A protein surface that mixes charged and polar side chains with a few nonpolar ones poses an awkward problem: a binder must displace water and compensate every polar group it covers. The target here, a DUF2480 family protein from Calditrichota, presents such a surface to a nanobody.

Target sequence: MRAILLCLRESVMSETRTMAPPIIVDITDFLEGGILREKAFREKLGQMDWEQFRDRKVIIKGCDKVPVPTWAYLMLAAHLAPYAKRLFWGEPCSAVPIYVRKD

Starting nanobody: DVQLVESGGGLVQPGGSLRLSCAASGFTFSLYAMGWFRQAPGKEREFIGAIRWSRDSTFYAVSVKGRFTISRDNSKNTLYLQMNSLRPEDTAVYYCAALRGNTGTGVPDALYWGQGTLVTVSS

In silico complex, binder last:
Amino acid sequence: MRAILLCLRESVMSETRTMAPPIIVDITDFLEGGILREKAFREKLGQMDWEQFRDRKVIIKGCDKVPVPTWAYLMLAAHLAPYAKRLFWGEPCSAVPIYVRKD
Amino acid sequence: DVQLVESGGGLVQPGGSLRLSCAASGFTFSLYAMGWFRQAPGKEREFIGAIRWSRDSTFYAVSVKGRFTISRDNSKNTLYLQMNSLRPEDTAVYYCAALRGNTGTGVPDALYWGQGTLVTVSS
Repeated sequence: MRAILLCLRESVMSETRTMAPPIIVDITDFLEGGILREKAFREKLGQMDWEQFRDRKVIIKGCDKVPVPTWAYLMLAAHLAPYAKRLFWGEPCSAVPIYVRKD
Repeated sequence: DVQLVESGGGLVQPGGSLRLSCAASGFTFSLYAMGWFRQAPGKEREFIGAIRWSRDSTFYAVSVKGRFTISRDNSKNTLYLQMNSLRPEDTAVYYCAALRGNTGTGVPDALYWGQGTLVTVSS
């Protein structure tokens, strides 16, 4: 049963087909050689066009199988918060709200 | 300032092969998931497949799986589509697109589009 759209809370993703789907930012896409390297990570964050996330629902997805320092997730959240309308942690079916812009 | 320019389209016989290229500029290519779409005359634009920006992970629409292969060369800012075993129903204008975020778990959402290249498959 992979009816992901049926698993999502209303605050993460709507079942309506007129809503834009959430964007997944997966921490594993920032690994080099299976680990998160601070200098490389900061460089990628500095080069990324954060405007692409403006007014979207964004889920930061972690990885339990790779040790990722807590500060890496904090950096992602800090870069996303000025842009994302709603920011979540976890999986589409079980995402935890982090931040919702009031404007 | 952002440009995606497709090339390599043309006329090919059924069963033939064709390789499309998409040259990217004006953005950091290596940090975007990229995708291919097509639009046949009188039809809506159809998603073909995508490739992740951090690894060679790809996924494809059922209609082209096993026949089409997406690859990328980040050093040349270029996305590729290798099309094999072409059929008349593959006739369409093919579009390159830069995708928002990670596309491996959701519906593709394009941020930037190319102008397209025509592929005609006929005997």

Every structure and binding verdict below is computed, not measured. Numbering runs sequentially along each chain, without an antibody scheme, and CDR1 to CDR3 are the nanobody's binding loops. Each trial edits the template, the best design so far, and an edit is carried forward only if it ranks better.

## Trial 1: Arg100

The edit p.Arg100Phe swaps a positive charge in CDR3 for an aromatic ring. The starting nanobody cannot be placed reliably on the target, so its contacts are unknown. What, is the predicted effect on binding?

Decline. The variant's placement is also uncertain, so no contact explains the loss.

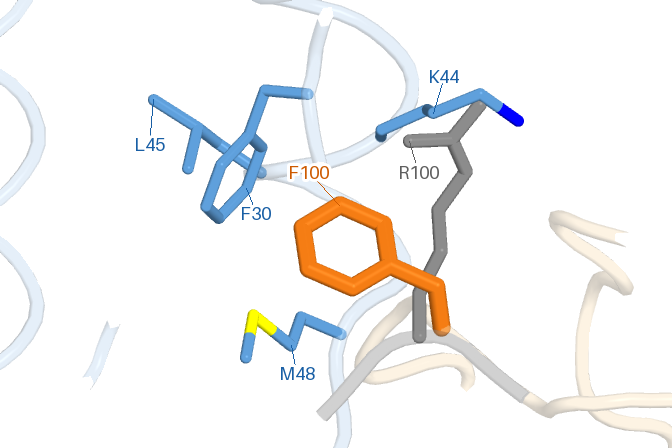
Close-up of p.Arg100Phe, with the old side chain gray, the new one orange, and target Phe30, Lys44, Leu45 and Met48 blue. These views use one predicted model apiece and draw its polar contacts as dashes; a bond that most other predictions lack is treated as absent in the text.

## Trial 2: Gly101

Next door, p.Gly101Ile puts a branched side chain on a glycine with no known partners. Should we worry about binding?

Yes, it is predicted to worsen, and no dependable pose emerges. Glycine may allow a bend in CDR3 that isoleucine resists.

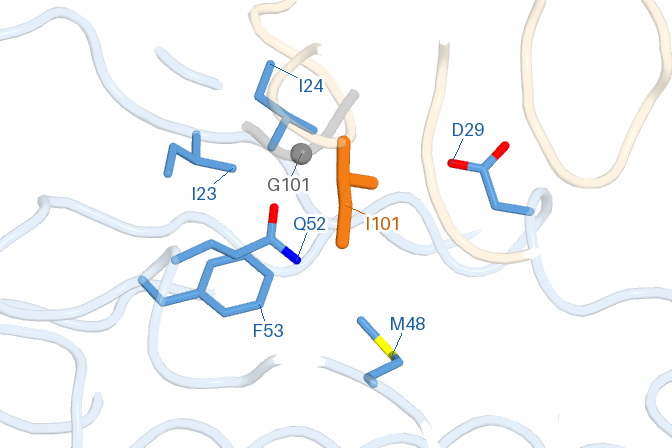
The p.Gly101Ile edit, with target residues including Ile23, Ile24 and Gln52.

## Trial 3: Asn102

With p.Asn102Glu, a neutral CDR3 amide, its contacts unresolved, becomes a longer acid. Would that help or hurt?

Hurt, by prediction. The binder's position stays unsettled, leaving the cause open.

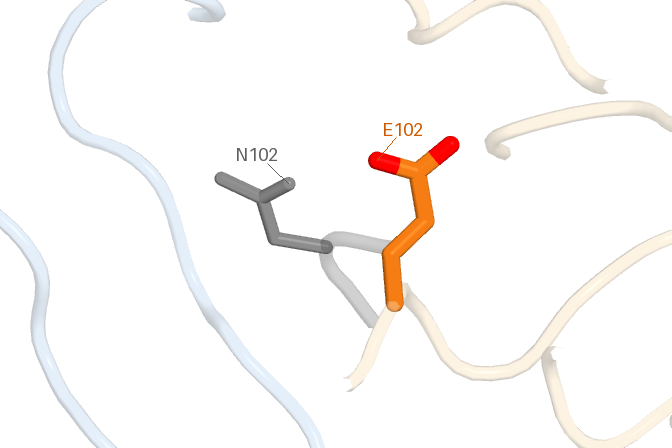
The p.Asn102Glu edit, with no target residue near enough to draw.

## Trial 4: Arg52

In CDR2, p.Arg52Lys keeps the positive charge at another position whose partners are unknown. Would we regret ordering it?

Not really: predicted binding is about the same, and the pose is still unclear. The template keeps arginine.

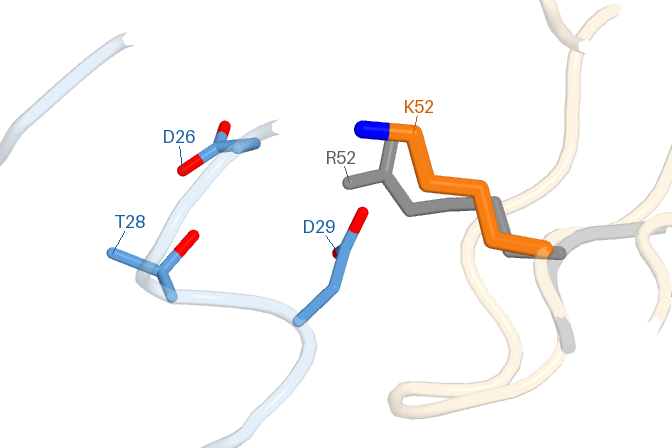
The p.Arg52Lys edit, with target Asp26, Thr28 and Asp29.

## Trial 5: Gly101

The edit p.Gly101Thr gives the still unplaced glycine a small polar side chain. Is it harmful or helpful?

Harmful, the prediction suggests, again without a trustworthy pose. Threonine and isoleucine differ in polarity but both branch close to the backbone, which may restrict this loop.

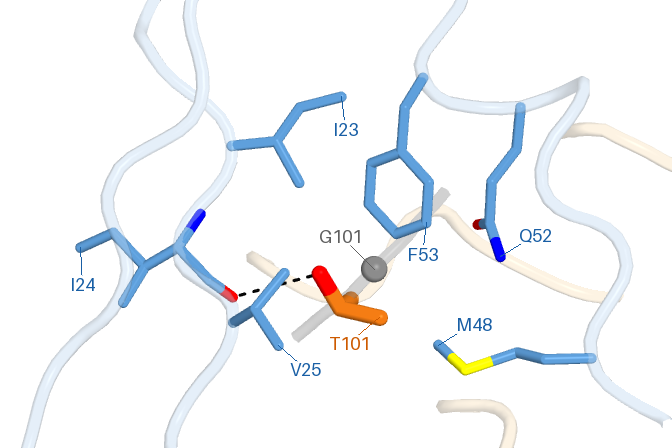
The p.Gly101Thr edit, with target residues including Ile23, Ile24 and Gln52.

## Trial 6: Leu111

In CDR3, p.Leu111Lys replaces a nonpolar side chain of unknown contacts with a flexible, positive one. Is it predicted to improve on the template?

Yes, and the nanobody now takes a well-defined position. Lys111 forms a salt bridge, a close pairing of opposite charges, with target Asp49 and rests against target Gln52. Leucine cannot pair this way, which probably explains the gain. Lys111 joins the template.

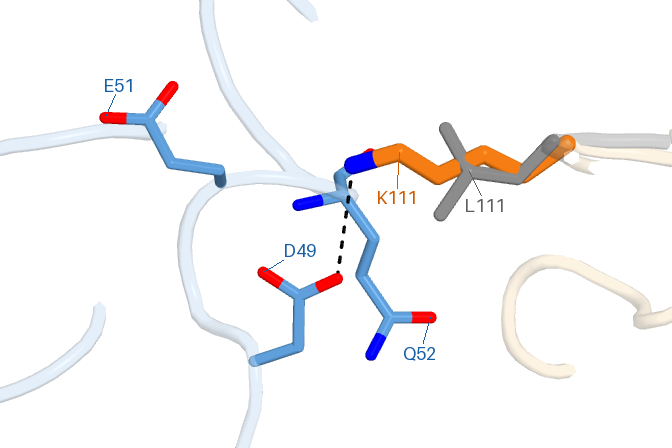
The p.Leu111Lys edit, with target Asp49, Glu51 and Gln52.

## Trial 7: Leu31

The edit p.Leu31Ile reshapes a CDR1 residue that lies against target Lys44 and Gln47. Which verdict describes the predicted consequence?

Decline, and a large one: the pose becomes unreliable. These side chains are isomers, so shape is the likely issue. Branching nearer the backbone may spoil the fit against the target's long side chains.

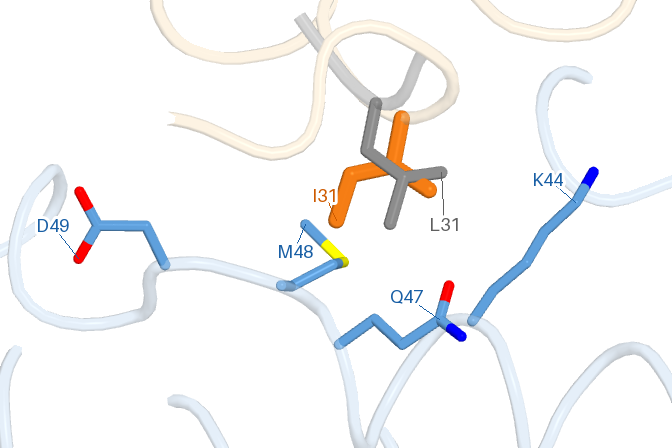
The p.Leu31Ile edit, with target Lys44, Gln47, Met48 and Asp49.

## Trial 8: Arg100

Now p.Arg100Phe is tried on the Lys111 template. Here Arg100 touches target Ile23 and hydrogen-bonds to the backbone of target Gln52, while lying near the like charge of target Arg56. Is there reason to fear for binding?

Yes, it is predicted to worsen sharply, with no clear placement left. Phenylalanine removes the repulsion, but its ring cannot donate that hydrogen bond, which may matter more.

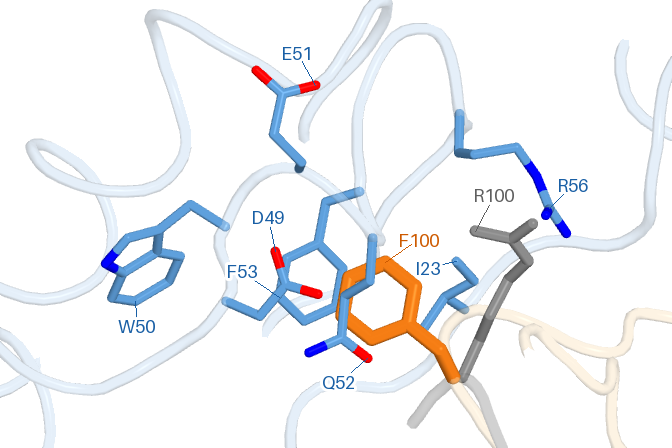
The p.Arg100Phe edit, with target residues including Ile23, Gln52 and Arg56.

## Trial 9: Tyr112

The edit p.Tyr112Arg puts a positive charge where a CDR3 tyrosine just grazes target Asp49. Would it help or hurt the interaction?

Hurt, badly, in the prediction, and the pose is no longer credible. So slight a contact hardly explains this; perhaps the ring supports the loop itself. A nearby acid does not guarantee a useful salt bridge.

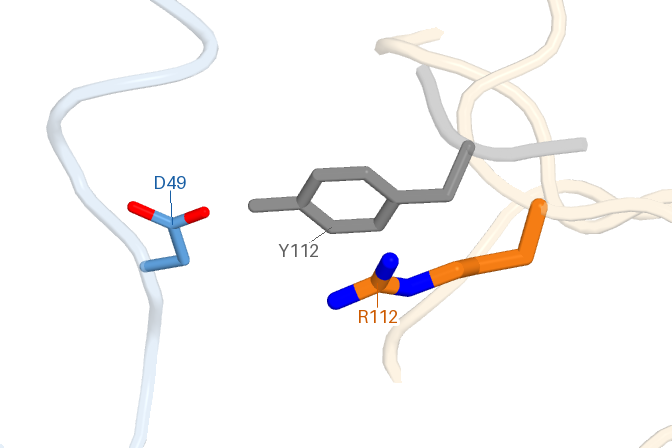
The p.Tyr112Arg edit, with target Asp49.

## Trial 10: Arg55

In CDR2, p.Arg55Gly removes a side chain that has no lasting contact with the target. Is this an order we would regret?

Probably: predicted binding is far worse, and the binder loses its defined position. No lost contact at this residue accounts for that, though glycine might make CDR2 too flexible.

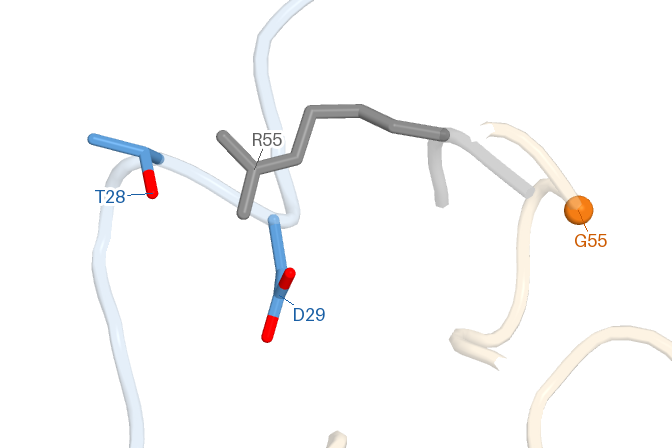
The p.Arg55Gly edit, with target Thr28 and Asp29.

## Trial 11: Arg55

The edit p.Arg55Glu reverses the charge of the same unpartnered arginine. Is that harmful or helpful?

Apparently harmful: computed binding worsens and the pose is uncertain. Yet reversing the charge costs less than removing the side chain, so charge alone is an unlikely explanation. Loop shape may contribute.

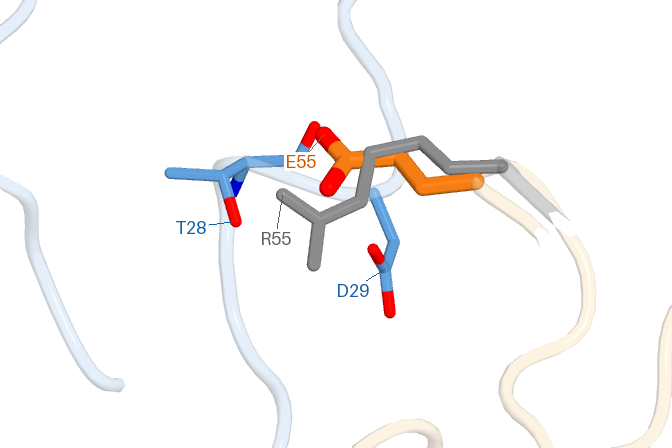
The p.Arg55Glu edit, with target Thr28 and Asp29.

## Trial 12: Thr103

With p.Thr103Phe, a large ring replaces a CDR3 threonine that only brushes target Ile24. Should we expect an improvement on the template?

Yes, an improvement is predicted. Phe103 makes no persistent target contact, but the pose shifts and binder Tyr112 gains a hydrogen bond to target Asp49. The benefit seems indirect, perhaps arising from how CDR3 sits. Phe103 is carried forward.

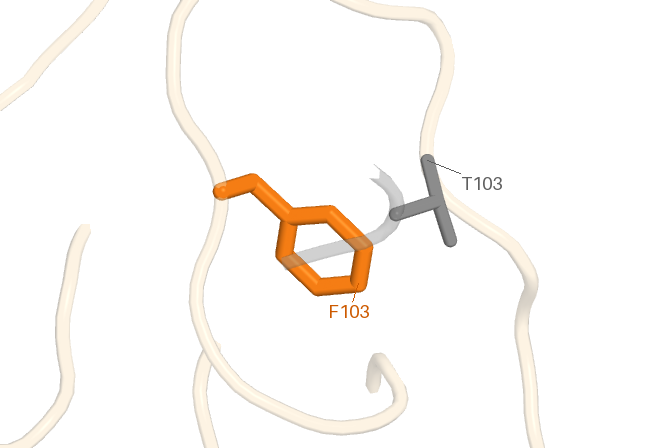
The p.Thr103Phe edit, with no target residue near enough to draw.

## Trial 13: Pro108

The edit p.Pro108Glu puts an acid in place of a CDR3 proline that holds no steady partner on the target. What is the predicted result?

Decline. The drop is steep and the placement becomes doubtful. Contacts do not explain it, but proline restricts the backbone and may hold its neighbors in position.

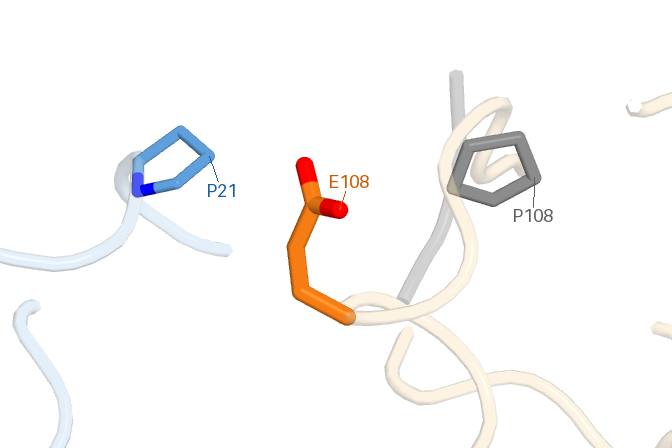
The p.Pro108Glu edit, with target Pro21.

## Trial 14: Arg100

The edit p.Arg100Tyr offers a ring with a hydroxyl where arginine still meets target Ile23 and the Gln52 backbone. Should we be worried?

Yes, binding is predicted to be far worse, and the complex is poorly defined. Tyrosine can donate a hydrogen bond, but its rigid ring may not deliver the donor to the same spot.

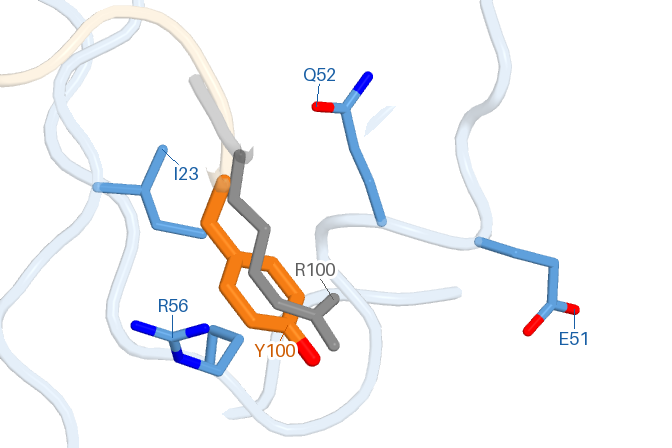
The p.Arg100Tyr edit, with target Ile23, Glu51, Gln52 and Arg56.

## Trial 15: Asp109

In CDR3, p.Asp109Gln replaces the acid that forms a salt bridge with target Arg56. Would a neutral amide help or hurt?

Hurt, by a large predicted margin, with no reliable pose remaining. Glutamine cannot supply the opposite charge, which may also make binder Arg100 tolerable so near target Arg56.

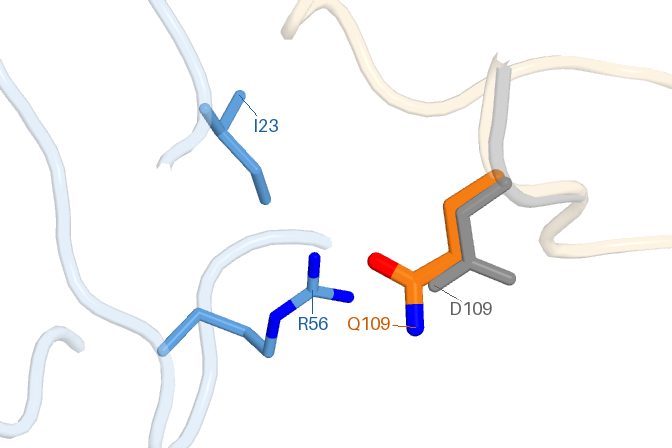
The p.Asp109Gln edit, with target Ile23 and Arg56.

## Trial 16: Arg100

The edit p.Arg100Gln puts a flexible, neutral hydrogen-bond donor where arginine reaches target Ile23 and the Gln52 backbone. Would we be sorry to order it?

Probably, since predicted binding falls far and the binder cannot be placed with confidence. Glutamine, phenylalanine and tyrosine all lose here, suggesting a need for arginine's combination of reach, charge and donor geometry.

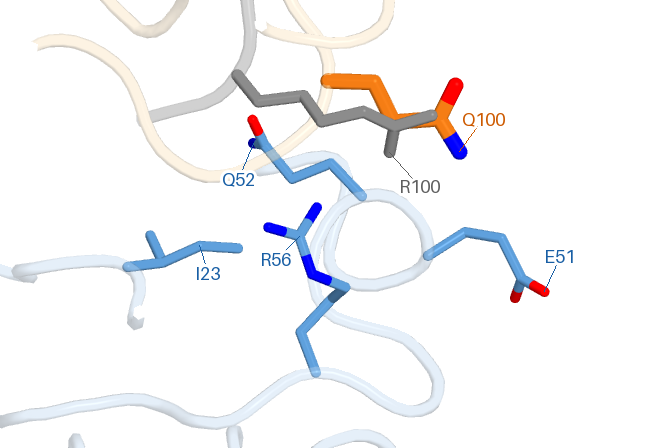
The p.Arg100Gln edit, with target Ile23, Glu51, Gln52 and Arg56.

## Trial 17: Tyr32

In CDR1, p.Tyr32Lys replaces a tyrosine that hydrogen-bonds to target Asp49 and lies against both it and target Gln52. Is the exchange harmful or helpful?

Helpful, and greatly so in the prediction. Lys32 stays against Asp49 and forms a salt bridge with it, probably a better match for the acid than a neutral hydroxyl. Elsewhere, binder Asn102 settles against target Asp29, while binder Arg52 loses its salt bridge to that residue. Lys32 enters the template.

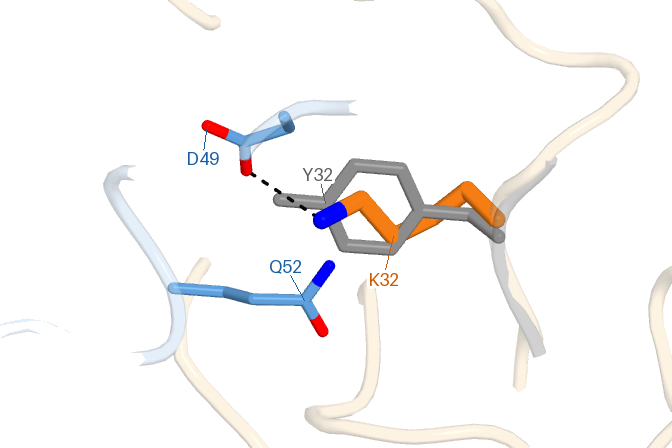
The p.Tyr32Lys edit, with target Asp49 and Gln52.

## Trial 18: Asn102

The edit p.Asn102Ser shortens the residue that now touches and hydrogen-bonds to target Asp29. Is it predicted to better the template?

No, it is a long step backward. In a shifted pose, Ser102 hydrogen-bonds to target Asp29 and the backbones of target Ile24 and Asp26, and binder Arg52 gains salt bridges to both acids. However, binder Thr28 and Lys111 lose their packing against target Gln47 and Glu51, respectively, and binder Tyr112 loses its hydrogen bond to target Asp49. The gains on one side apparently cannot repay the losses on the other.

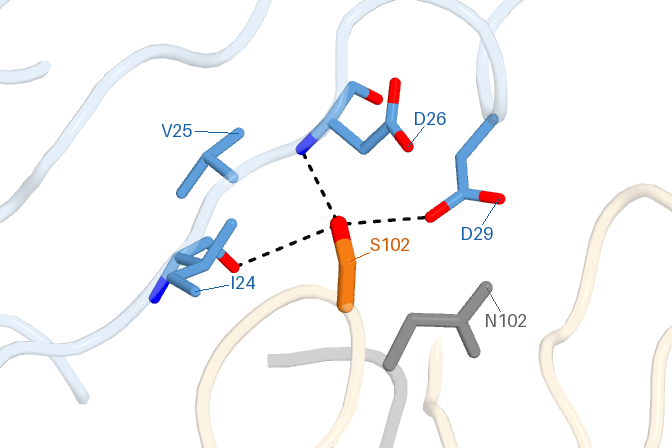
The p.Asn102Ser edit, with target Ile24, Val25, Asp26 and Asp29.

## Trial 19: Asn102

With p.Asn102Ile, a nonpolar side chain of similar size replaces the amide bonded to target Asp29. What verdict sums up the predicted effect?

Decline. It is severe, and no convincing pose remains. Isoleucine's side chain offers the acid no hydrogen bond. With serine and glutamate also losing, the position seems to need both asparagine's length and its neutral amide.

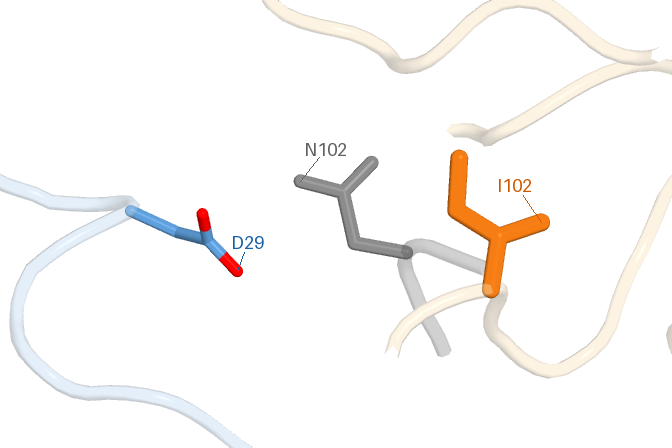
The p.Asn102Ile edit, with target Asp29.

## What the target asks of a binder

The best design of the series is p.Tyr32Lys/p.Thr103Phe/p.Leu111Lys, which has a confidently modelled interface and far better predicted binding than the start.

Its sequence: DVQLVESGGGLVQPGGSLRLSCAASGFTFSLKAMGWFRQAPGKEREFIGAIRWSRDSTFYAVSVKGRFTISRDNSKNTLYLQMNSLRPEDTAVYYCAALRGNFGTGVPDAKYWGQGTLVTVSS

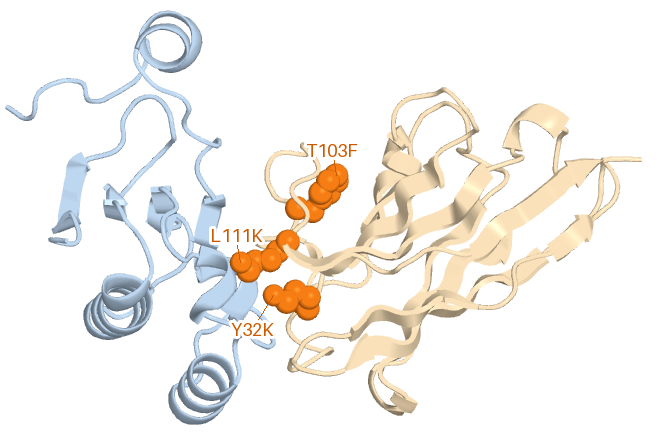
The whole final complex, with the target pale blue, the binder pale orange and the side chains that differ from the start as orange spheres.

The predictions favor lysines at binder positions 32 and 111, facing the target's acidic stretch around Asp49 and Glu51. In the final model, Lys32 holds the salt bridge to Asp49 and binder Tyr112 adds a hydrogen bond, while Lys111 lies against target Glu51 and Gln52. They also favor an acid at 109 opposite target Arg56, arginine at 100 and glycine at 101 bonding to target Gln52, and asparagine at 102 for target Asp29.

Nonpolar packing comes from binder Leu31, against target Lys44, Gln47 and Met48, and binder Trp53, against target Asp29, Phe30, Lys44 and Met48. Binder Thr28 and Ser54 add hydrogen bonds to the target's Gln47 backbone and Asp29, respectively, though no trial tests them or Trp53.

Away from direct contact, the predictions favor binder Phe103, Pro108 and Arg55, possibly for loop shape. They argue against branching near the backbone at 31, 101 or 102, rings or a shorter amide at 100, a neutral amide at 109, arginine at 112, and gaining bonds near target Asp26 at the expense of those around Asp49.